Our target is a VOC family protein.

Here is its sequence: MKIESLDHLVLTVADIERACIFYEAVLGMEHVEADGRHALHFGTQKINLHQKDHTFEPKARHPAPGSADLCFLTAVPMPDVLTHLARCDVPLVEGPVGRSGATGPLLSVYVRDHDENLIEISNLVR

And here is the starting minibinder: MSLKEKLSEAGEITYQEMLKLAKEYKKTGSEELHEGFLEHLSIAVLILYGASNVDEDLHKEYFNKFQKVLREFVKLVKKWEKINAILNGDQ

The two are predicted to dock like this:
């Protein structure tokens, strides 16, 4: 048995429209709606969105807004990331700081989305 | 000098230059001053990366200083973008 990659994850959100605004405007993801389902696409992955009060089965045992701690990689240079976050009025929780990533050192900043999920935005350090 | 002392000195110099550039940018909205600020922001990122591996209190001090001046600078950029839109007839 050998898993190769993460295809998608599910976020349970308090408000799908607010989540789409954050992930599209702040993180540059693409919102796709089909058959009453909402997804956020980036790279070769997606995040499926479930409204807290109208989740779909099968689902996590305890689907709750604000329970996620996620790290996203970007090739956008960190100074441009910081400028963009400031323009979006998104406060930094922490960073720039050094962190360990799956493939090597990261240069990271942390923000929160509207559900208080912790969002790490990182450059790979060469 | 120790690495901590070098980073602290570089951090303070960079912070003071960013303050100076923001103050001058407030007066004119100059693209040259905007670029100069971003060049110092790039240096600030390297200082914070270095400090994160050396001294937590140093990192926290310059995180606070750099975040504050960046937020203030971005407010000025937005203000000048609005002024320039009016001057170019995009009202």
């Amino acid at each position: 048995m050998k898993i190769e990659s993460l295809d998608h994850l599910v976020l349970t959100v308090a408000d799908i429209e607010r989540a789409c605004i954050f992930y599209e405007a702040v993180l540059g993801m693409e919102h796709v709606e089909a058959d009453g389902r909402h997804a956020l696409h980036f790279g070769t992955q997606k995040i499926n969105l479930h409204q807290k009060d109208h989740t779909f089965e099968p689902k996590a045992r305890h689907p709750a807004p604000g329970s996620a701690d996620l790290c996203f990689l970007t090739a956008v240079p960190m100074p441009d990331v910081l400028t963009h976050l400031a323009r979006c009025d998104v406060p930094l929780v922490e960073g720039p700081v050094g962190r360990s990533g799956a493939t090597g050192p990261l240069l990271s900043v942390y923000v929160r989305d509207h559900d208080e999920n912790l969002i790490e935005i990182s450059n790979l350090v060469r | 000098m120790s690495l901590k002392e070098k980073l602290s000195e570089a951090g303070e110099i960079t912070y003071q230059e960013m303050l100076k550039l923001a103050k001058e940018y407030k007066k004119t909205g100059s693209e040259e001053l905007h670029e100069g600020f971003l060049e110092h922001l790039s240096i600030a990122v390297l200082i914070l990366y270095g400090a994160s591996n050396v001294d937590e209190d140093l990192h926290k001090e310059y995180f606070n200083k750099f975040q504050k001046v960046l937020r203030e600078f971005v407010k000025l950029v937005k203000k000048w973008e609005k002024i320039n839109a009016i001057l170019n007839g995009d009202q």

Every structure and binding effect we discuss is a computational prediction, not a laboratory measurement.

## Step 1: K78R

The model suggests that the binder swap K78R leaves affinity about where it was. On helix 3, arginine does what lysine does: it rests against target R87, hydrogen-bonds to that residue's backbone and pairs with target D89. Our parent, the best design so far, remains the starting one.

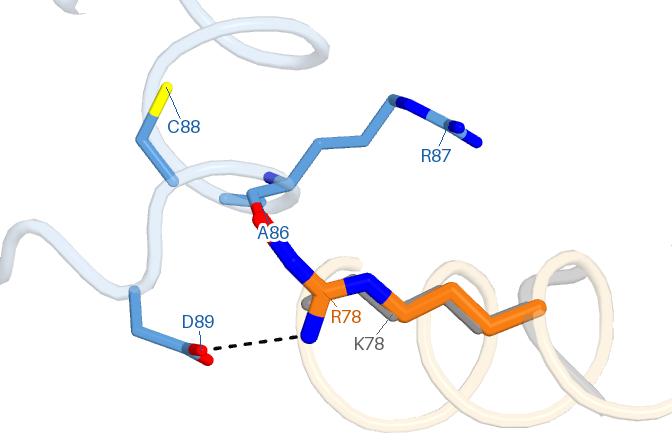
K78R beside target R87 and D89, with the old side chain gray, the new one orange and target residues blue. Throughout, dashed lines are the polar contacts of just the one model drawn; the discussion ignores those that don't recur across predictions.

## Step 2: V45M

With V45M introduced, predicted affinity falls sharply. This helix 2 valine nestles among target M78, P79, P96 and L107, and with methionine the binder cannot be placed reliably. The longer side chain probably lacks room, so we keep valine.

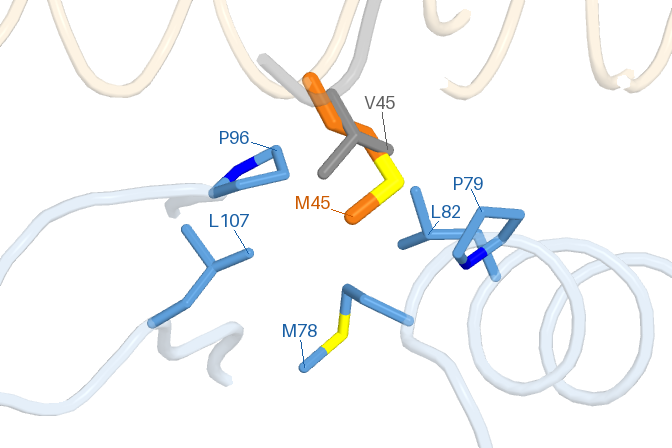
V45M among target M78, P79, P96 and L107.

## Step 3: F63M

The F63M swap seems to help predicted binding. On helix 3, phenylalanine lies against target L92, E94 and G95, and methionine keeps only E94 and G95. The contacts don't explain the gain, though a flexible chain may settle more easily against this loop. This becomes our parent.

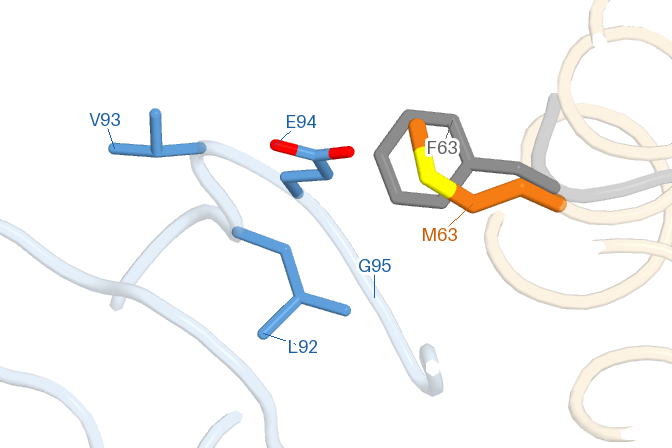
F63M beside target L92, E94 and G95.

## Step 4: E81Y

The modeled complex suggests that E81Y loosens binding relative to the parent. The helix 3 glutamate forms a salt bridge with target R87, while neutral tyrosine finds no lasting partner. Target D89 also switches from binder K78 to binder R71. The missing charge is the likely cost.

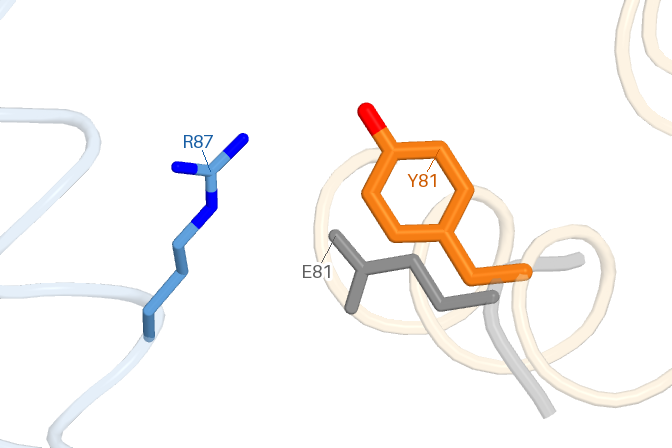
E81Y near target R87.

## Step 5: L41Y and V77P

Together, L41Y and V77P leave modeled affinity far lower than before. Position 41, on helix 2, shifts from target P79 to L82. Position 77 loses its faint touch on target R87, and binder K78 lets go of R87 and D89. Proline may distort helix 3, but we can't separate the swaps.

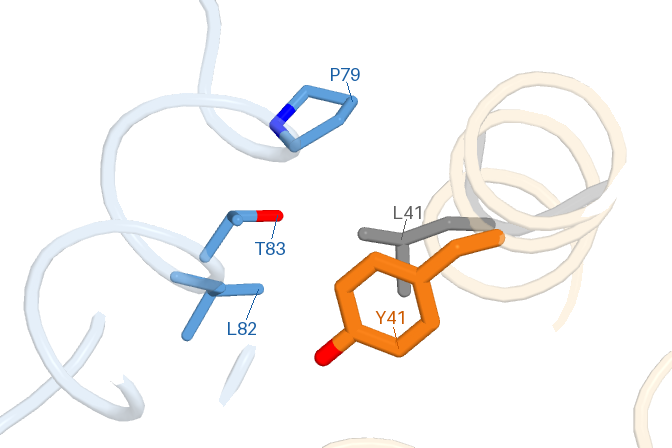
L41Y beside target P79, L82 and T83.

## Step 6: L70P and V74Y

With L70P and V74Y introduced, computed affinity holds roughly steady. On helix 3, proline gives up leucine's contact with target L82 and only grazes A86, while tyrosine keeps valine's contacts with target A86 and R87 and adds T83. Gains may offset losses, and the parent stays.

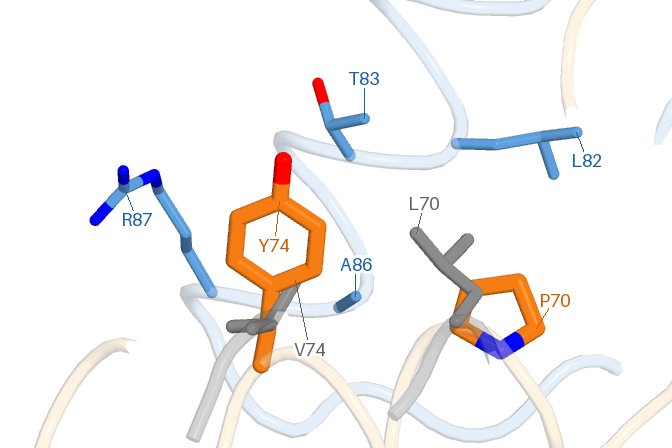
L70P and V74Y facing target L82, T83, A86 and R87.

## Step 7: Y49E and V77E

Y49E with V77E seems to do little to predicted binding. On helix 2, tyrosine covers target G98, L107 and V125, whereas glutamate reaches only L107. Meanwhile, binder E77 takes over E81's salt bridge to target R87, so that arginine still has an acidic partner. We carry neither swap forward.

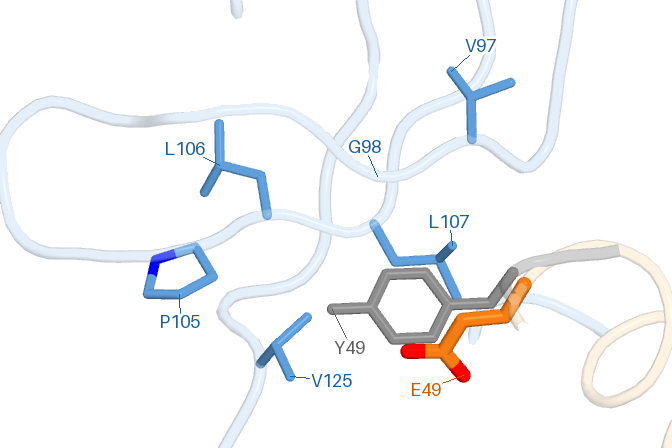
Y49E near target G98, L107 and V125.

## Step 8: L41P and K78L

The model suggests that L41P plus K78L greatly loosens binding. In the parent, L41 touches target P79, and K78 holds target R87 and D89. The variant has no trustworthy docking arrangement. Proline could disrupt helix 2, and leucine cannot form a salt bridge, so either might be responsible.

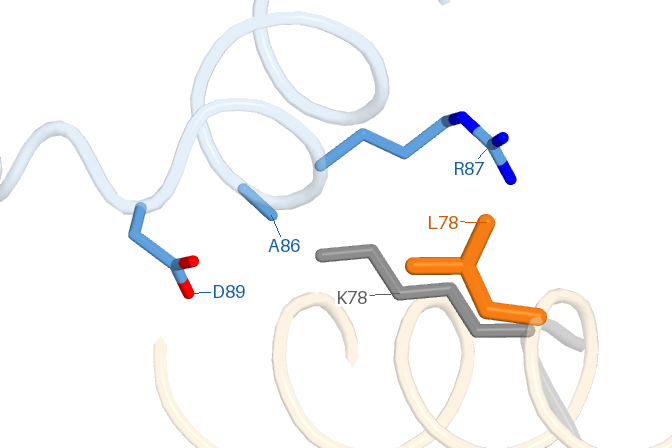
K78L laid onto the parent's pose, near target A86, R87 and D89.

## Step 9: Y49F and E81K

Y49F and E81K leave predicted affinity lower than before. Phenylalanine preserves tyrosine's contacts with target G98, L107 and V125, but lysine loses the bridge to target R87. That makes the charge reversal the likelier cause, although this step doesn't isolate it.

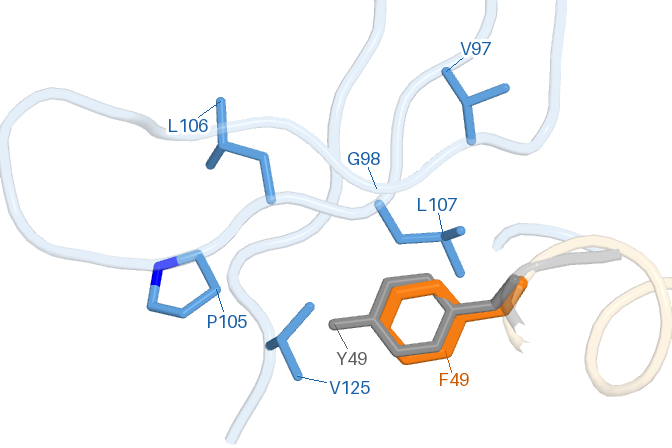
Y49F beside target G98, L107 and V125.

## Step 10: M63L and V74A

With M63L and V74A in place, modeled affinity drops steeply. Leucine keeps methionine's contact with target G95 but loses E94, and alanine keeps valine's contact with target A86 but loses R87. Thinner packing at both places on helix 3 plausibly adds up.

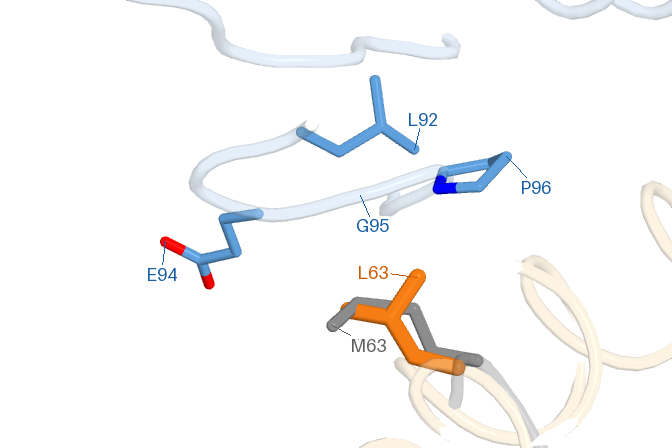
M63L beside target E94, G95 and P96.

## Step 11: H59L and M63H

H59L with M63H seems to hurt predicted binding badly. H59, on helix 3, hydrogen-bonds to the backbone of target P96, which leucine's side chain cannot do. Position 63 trades target E94 for P96, and binder V45 loses its own contact with P96. The missing bond may matter, but either swap could contribute.

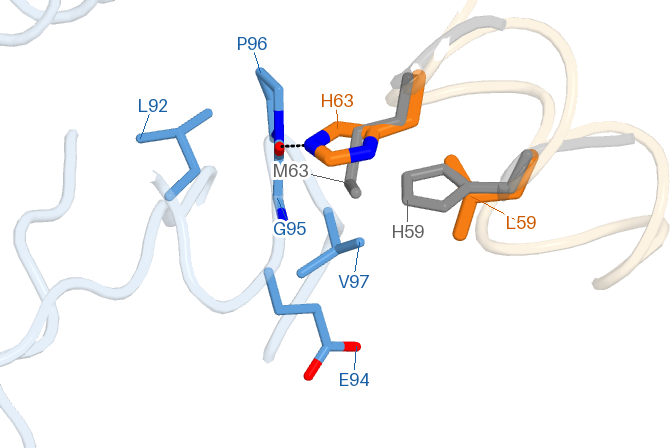
H59L and M63H along target E94, G95, P96 and V97.

## Step 12: K60R

The modeled complex suggests that K60R leaves binding essentially unchanged. Neither side chain at this helix 3 position engages the target consistently, and the charge is the same, so there is probably little to gain or lose. The parent stays.

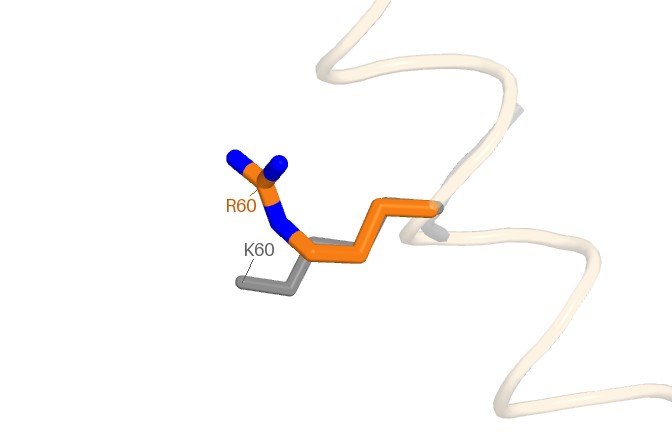
K60R, with no target residue close enough to be drawn.

## Step 13: V74W and V77Q

The model puts affinity far lower after V74W and V77Q. Tryptophan meets target A86 and R87 as valine does, and position 77 still only brushes R87. But binder K78 loses its hydrogen bond to that arginine's backbone. The bulky ring may nudge the helices apart, though we can't blame it alone.

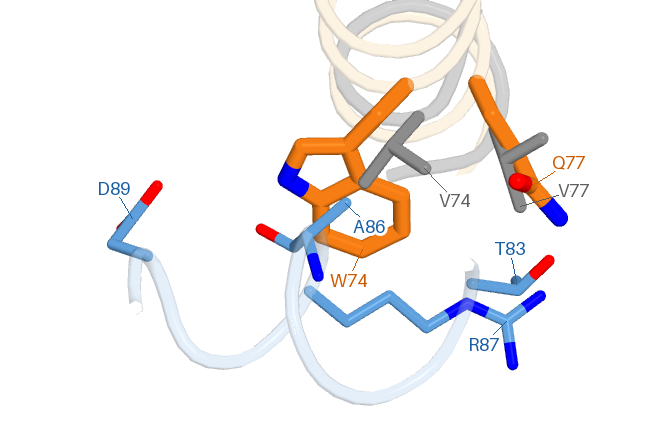
V74W and V77Q near target T83, A86, R87 and D89.

## Step 14: V45Y and V74H

With V45Y and V74H introduced, predicted affinity plunges. The parent's valines sit against the target patch around M78 and P79 and against target A86 and R87, but no dependable complex emerges for the variant. Crowding at 45 would fit what we saw with methionine, though histidine may also contribute.

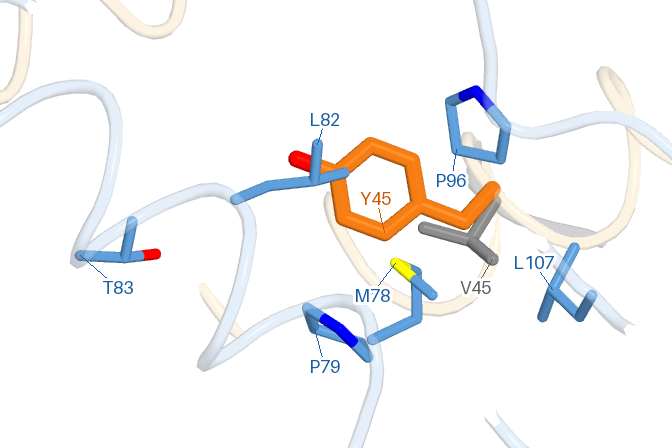
V45Y laid onto the parent's pose, among target M78, P79, P96 and L107.

## Step 15: H59N and Q67Y

H59N with Q67Y seems to help predicted binding. Asparagine preserves histidine's hydrogen bond to the backbone of target P96. Further along helix 3, glutamine touches only target L92, whereas tyrosine lies against A86, P91 and L92 and hydrogen-bonds to the backbones of A86 and V90.

Elsewhere, binder M63 gains target L92, and binder R71 replaces K78 as the partner of target D89. Less attractively, binder V45 loses target P96, and binder E56 approaches the like-charged target E94. Tyrosine's ring and hydroxyl look well suited here, but the credit belongs to the pair. Both swaps join F63M in the new parent.

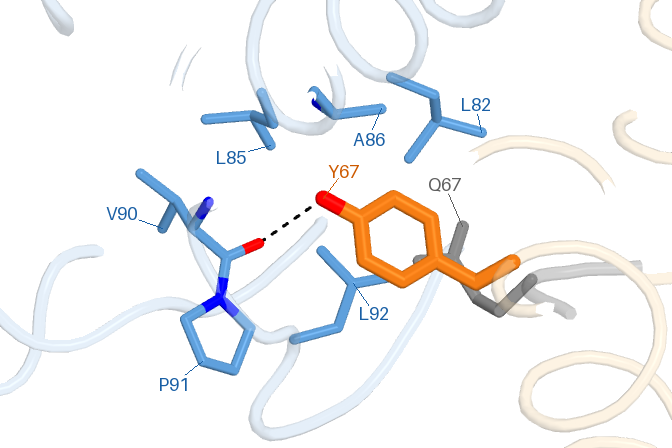
Q67Y among target A86, V90, P91 and L92.

## Step 16: L48F

Against this parent, the modeled complex suggests that L48F loosens binding. The helix 2 leucine rests on target P96, which phenylalanine only skims. Binder M63 also loses target L92, although binder Y67 picks up target L82. The rigid ring probably fits less well.

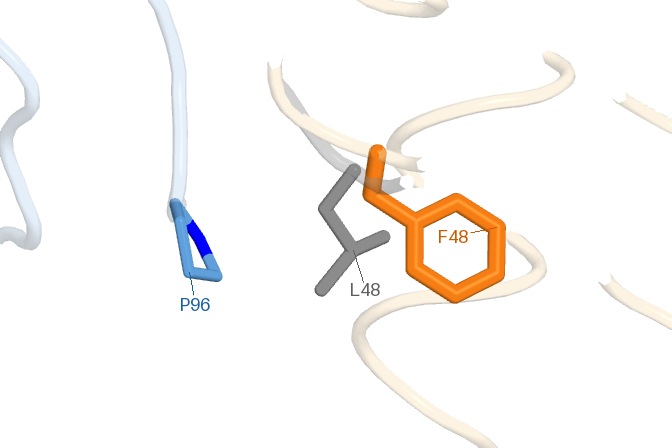
L48F beside target P96.

## Step 17: R71E

The model suggests that R71E leaves affinity lower than before. The helix 3 arginine pairs with target D89, while glutamate merely grazes target A86, and binder Y67 slips off target P91. A negative charge presumably suits this acidic spot poorly.

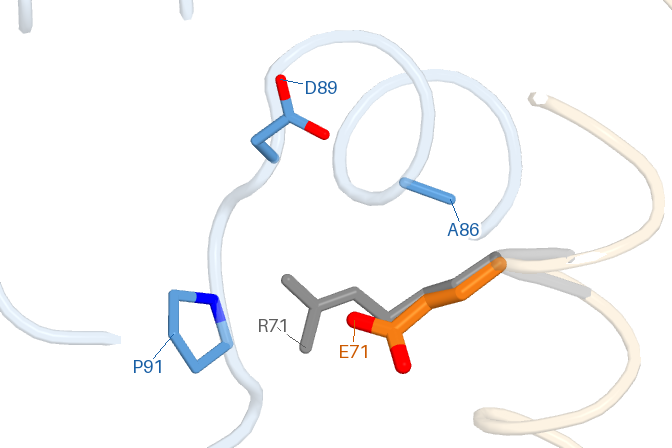
R71E near target A86, D89 and P91.

## Step 18: S52T and E81V

With S52T and E81V introduced, computed affinity falls a long way, and the binder's placement becomes uncertain. The helix 2 serine touches target V97 and hydrogen-bonds to the backbone of G98, where threonine's extra methyl may not fit. Valine, meanwhile, cannot replace glutamate's bridge to target R87. Either or both could matter.

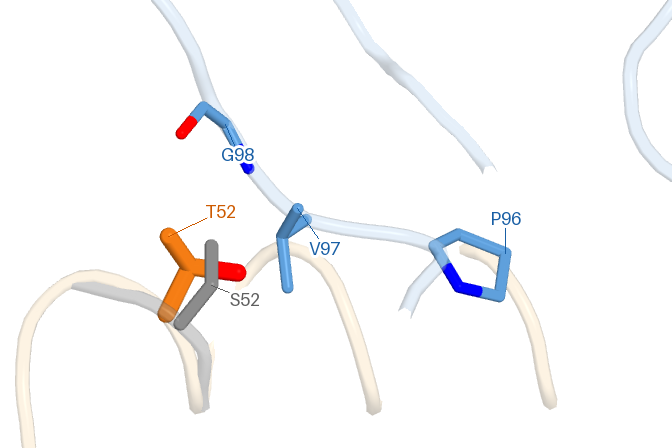
S52T laid onto the parent's pose, beside target P96, V97 and G98.

## Step 19: N59F

The N59F swap seems to hurt predicted binding severely. Phenylalanine spreads over target E94 through V97 but gives up the hydrogen bond to P96. Binder S52 loses its bond to target G98 too, and binder Y49 and M63 lose target V125 and L92, respectively. Extra packing apparently cannot replace those anchors.

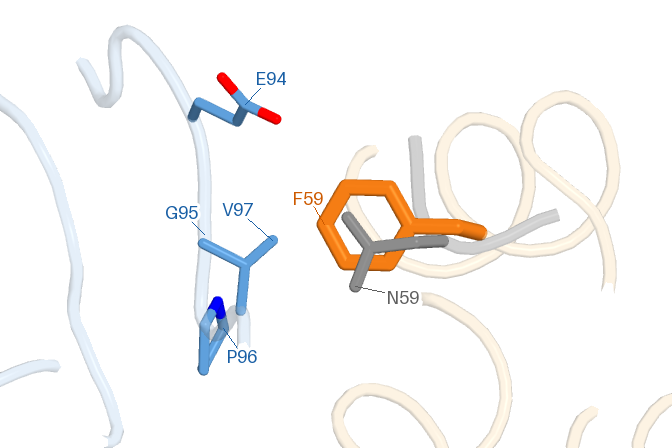
N59F along target E94, G95, P96 and V97.

## What this target wants

Our best design overall comes from step 15. It carries H59N, F63M and Q67Y, has a confidently modeled interface and is predicted to bind better than the start.

Here is its sequence: MSLKEKLSEAGEITYQEMLKLAKEYKKTGSEELHEGFLEHLSIAVLILYGASNVDEDLNKEYMNKFYKVLREFVKLVKKWEKINAILNGDQ

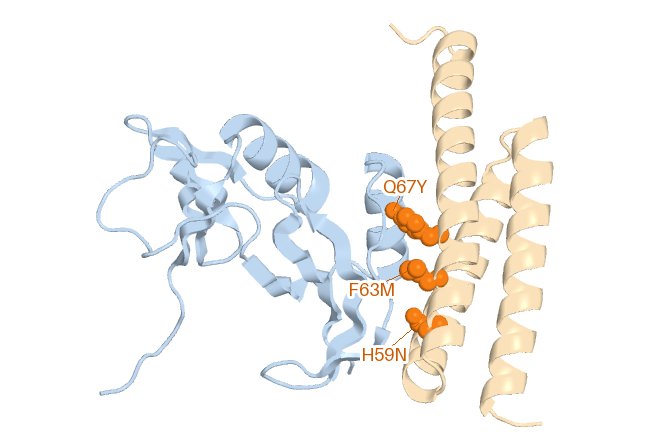
The final complex, with the target pale blue, the binder pale orange and the side chains changed by H59N, F63M and Q67Y as orange spheres.

So what do the predictions favor? On binder helix 2, they favor closely fitted hydrophobic side chains: L41 on target P79, a compact V45 on M78 and P79, and leucine rather than phenylalanine at 48 on P96. Binder Y49 covers target L107 and V125, though its ring appears dispensable in one paired swap.

They also favor hydrogen bonds to the target's backbone, from a small serine at binder position 52, a polar asparagine or histidine at 59, and a tyrosine at 67 that packs as well. Nearby, methionine is preferred to phenylalanine at 63, while binder L70 and V74 cover the target helix around A86. Charges should be complementary, with a basic side chain at binder 71 or 78 for target D89 and an acidic one at 81, or perhaps 77, for target R87.

The predictions argue against enlarging binder position 45, making 59 hydrophobic, reversing the charge at 71 or leaving target R87 without an acidic partner. Helix prolines and size changes at 74 look risky too, although that evidence comes only from paired swaps, and L70P with V74Y is tolerated.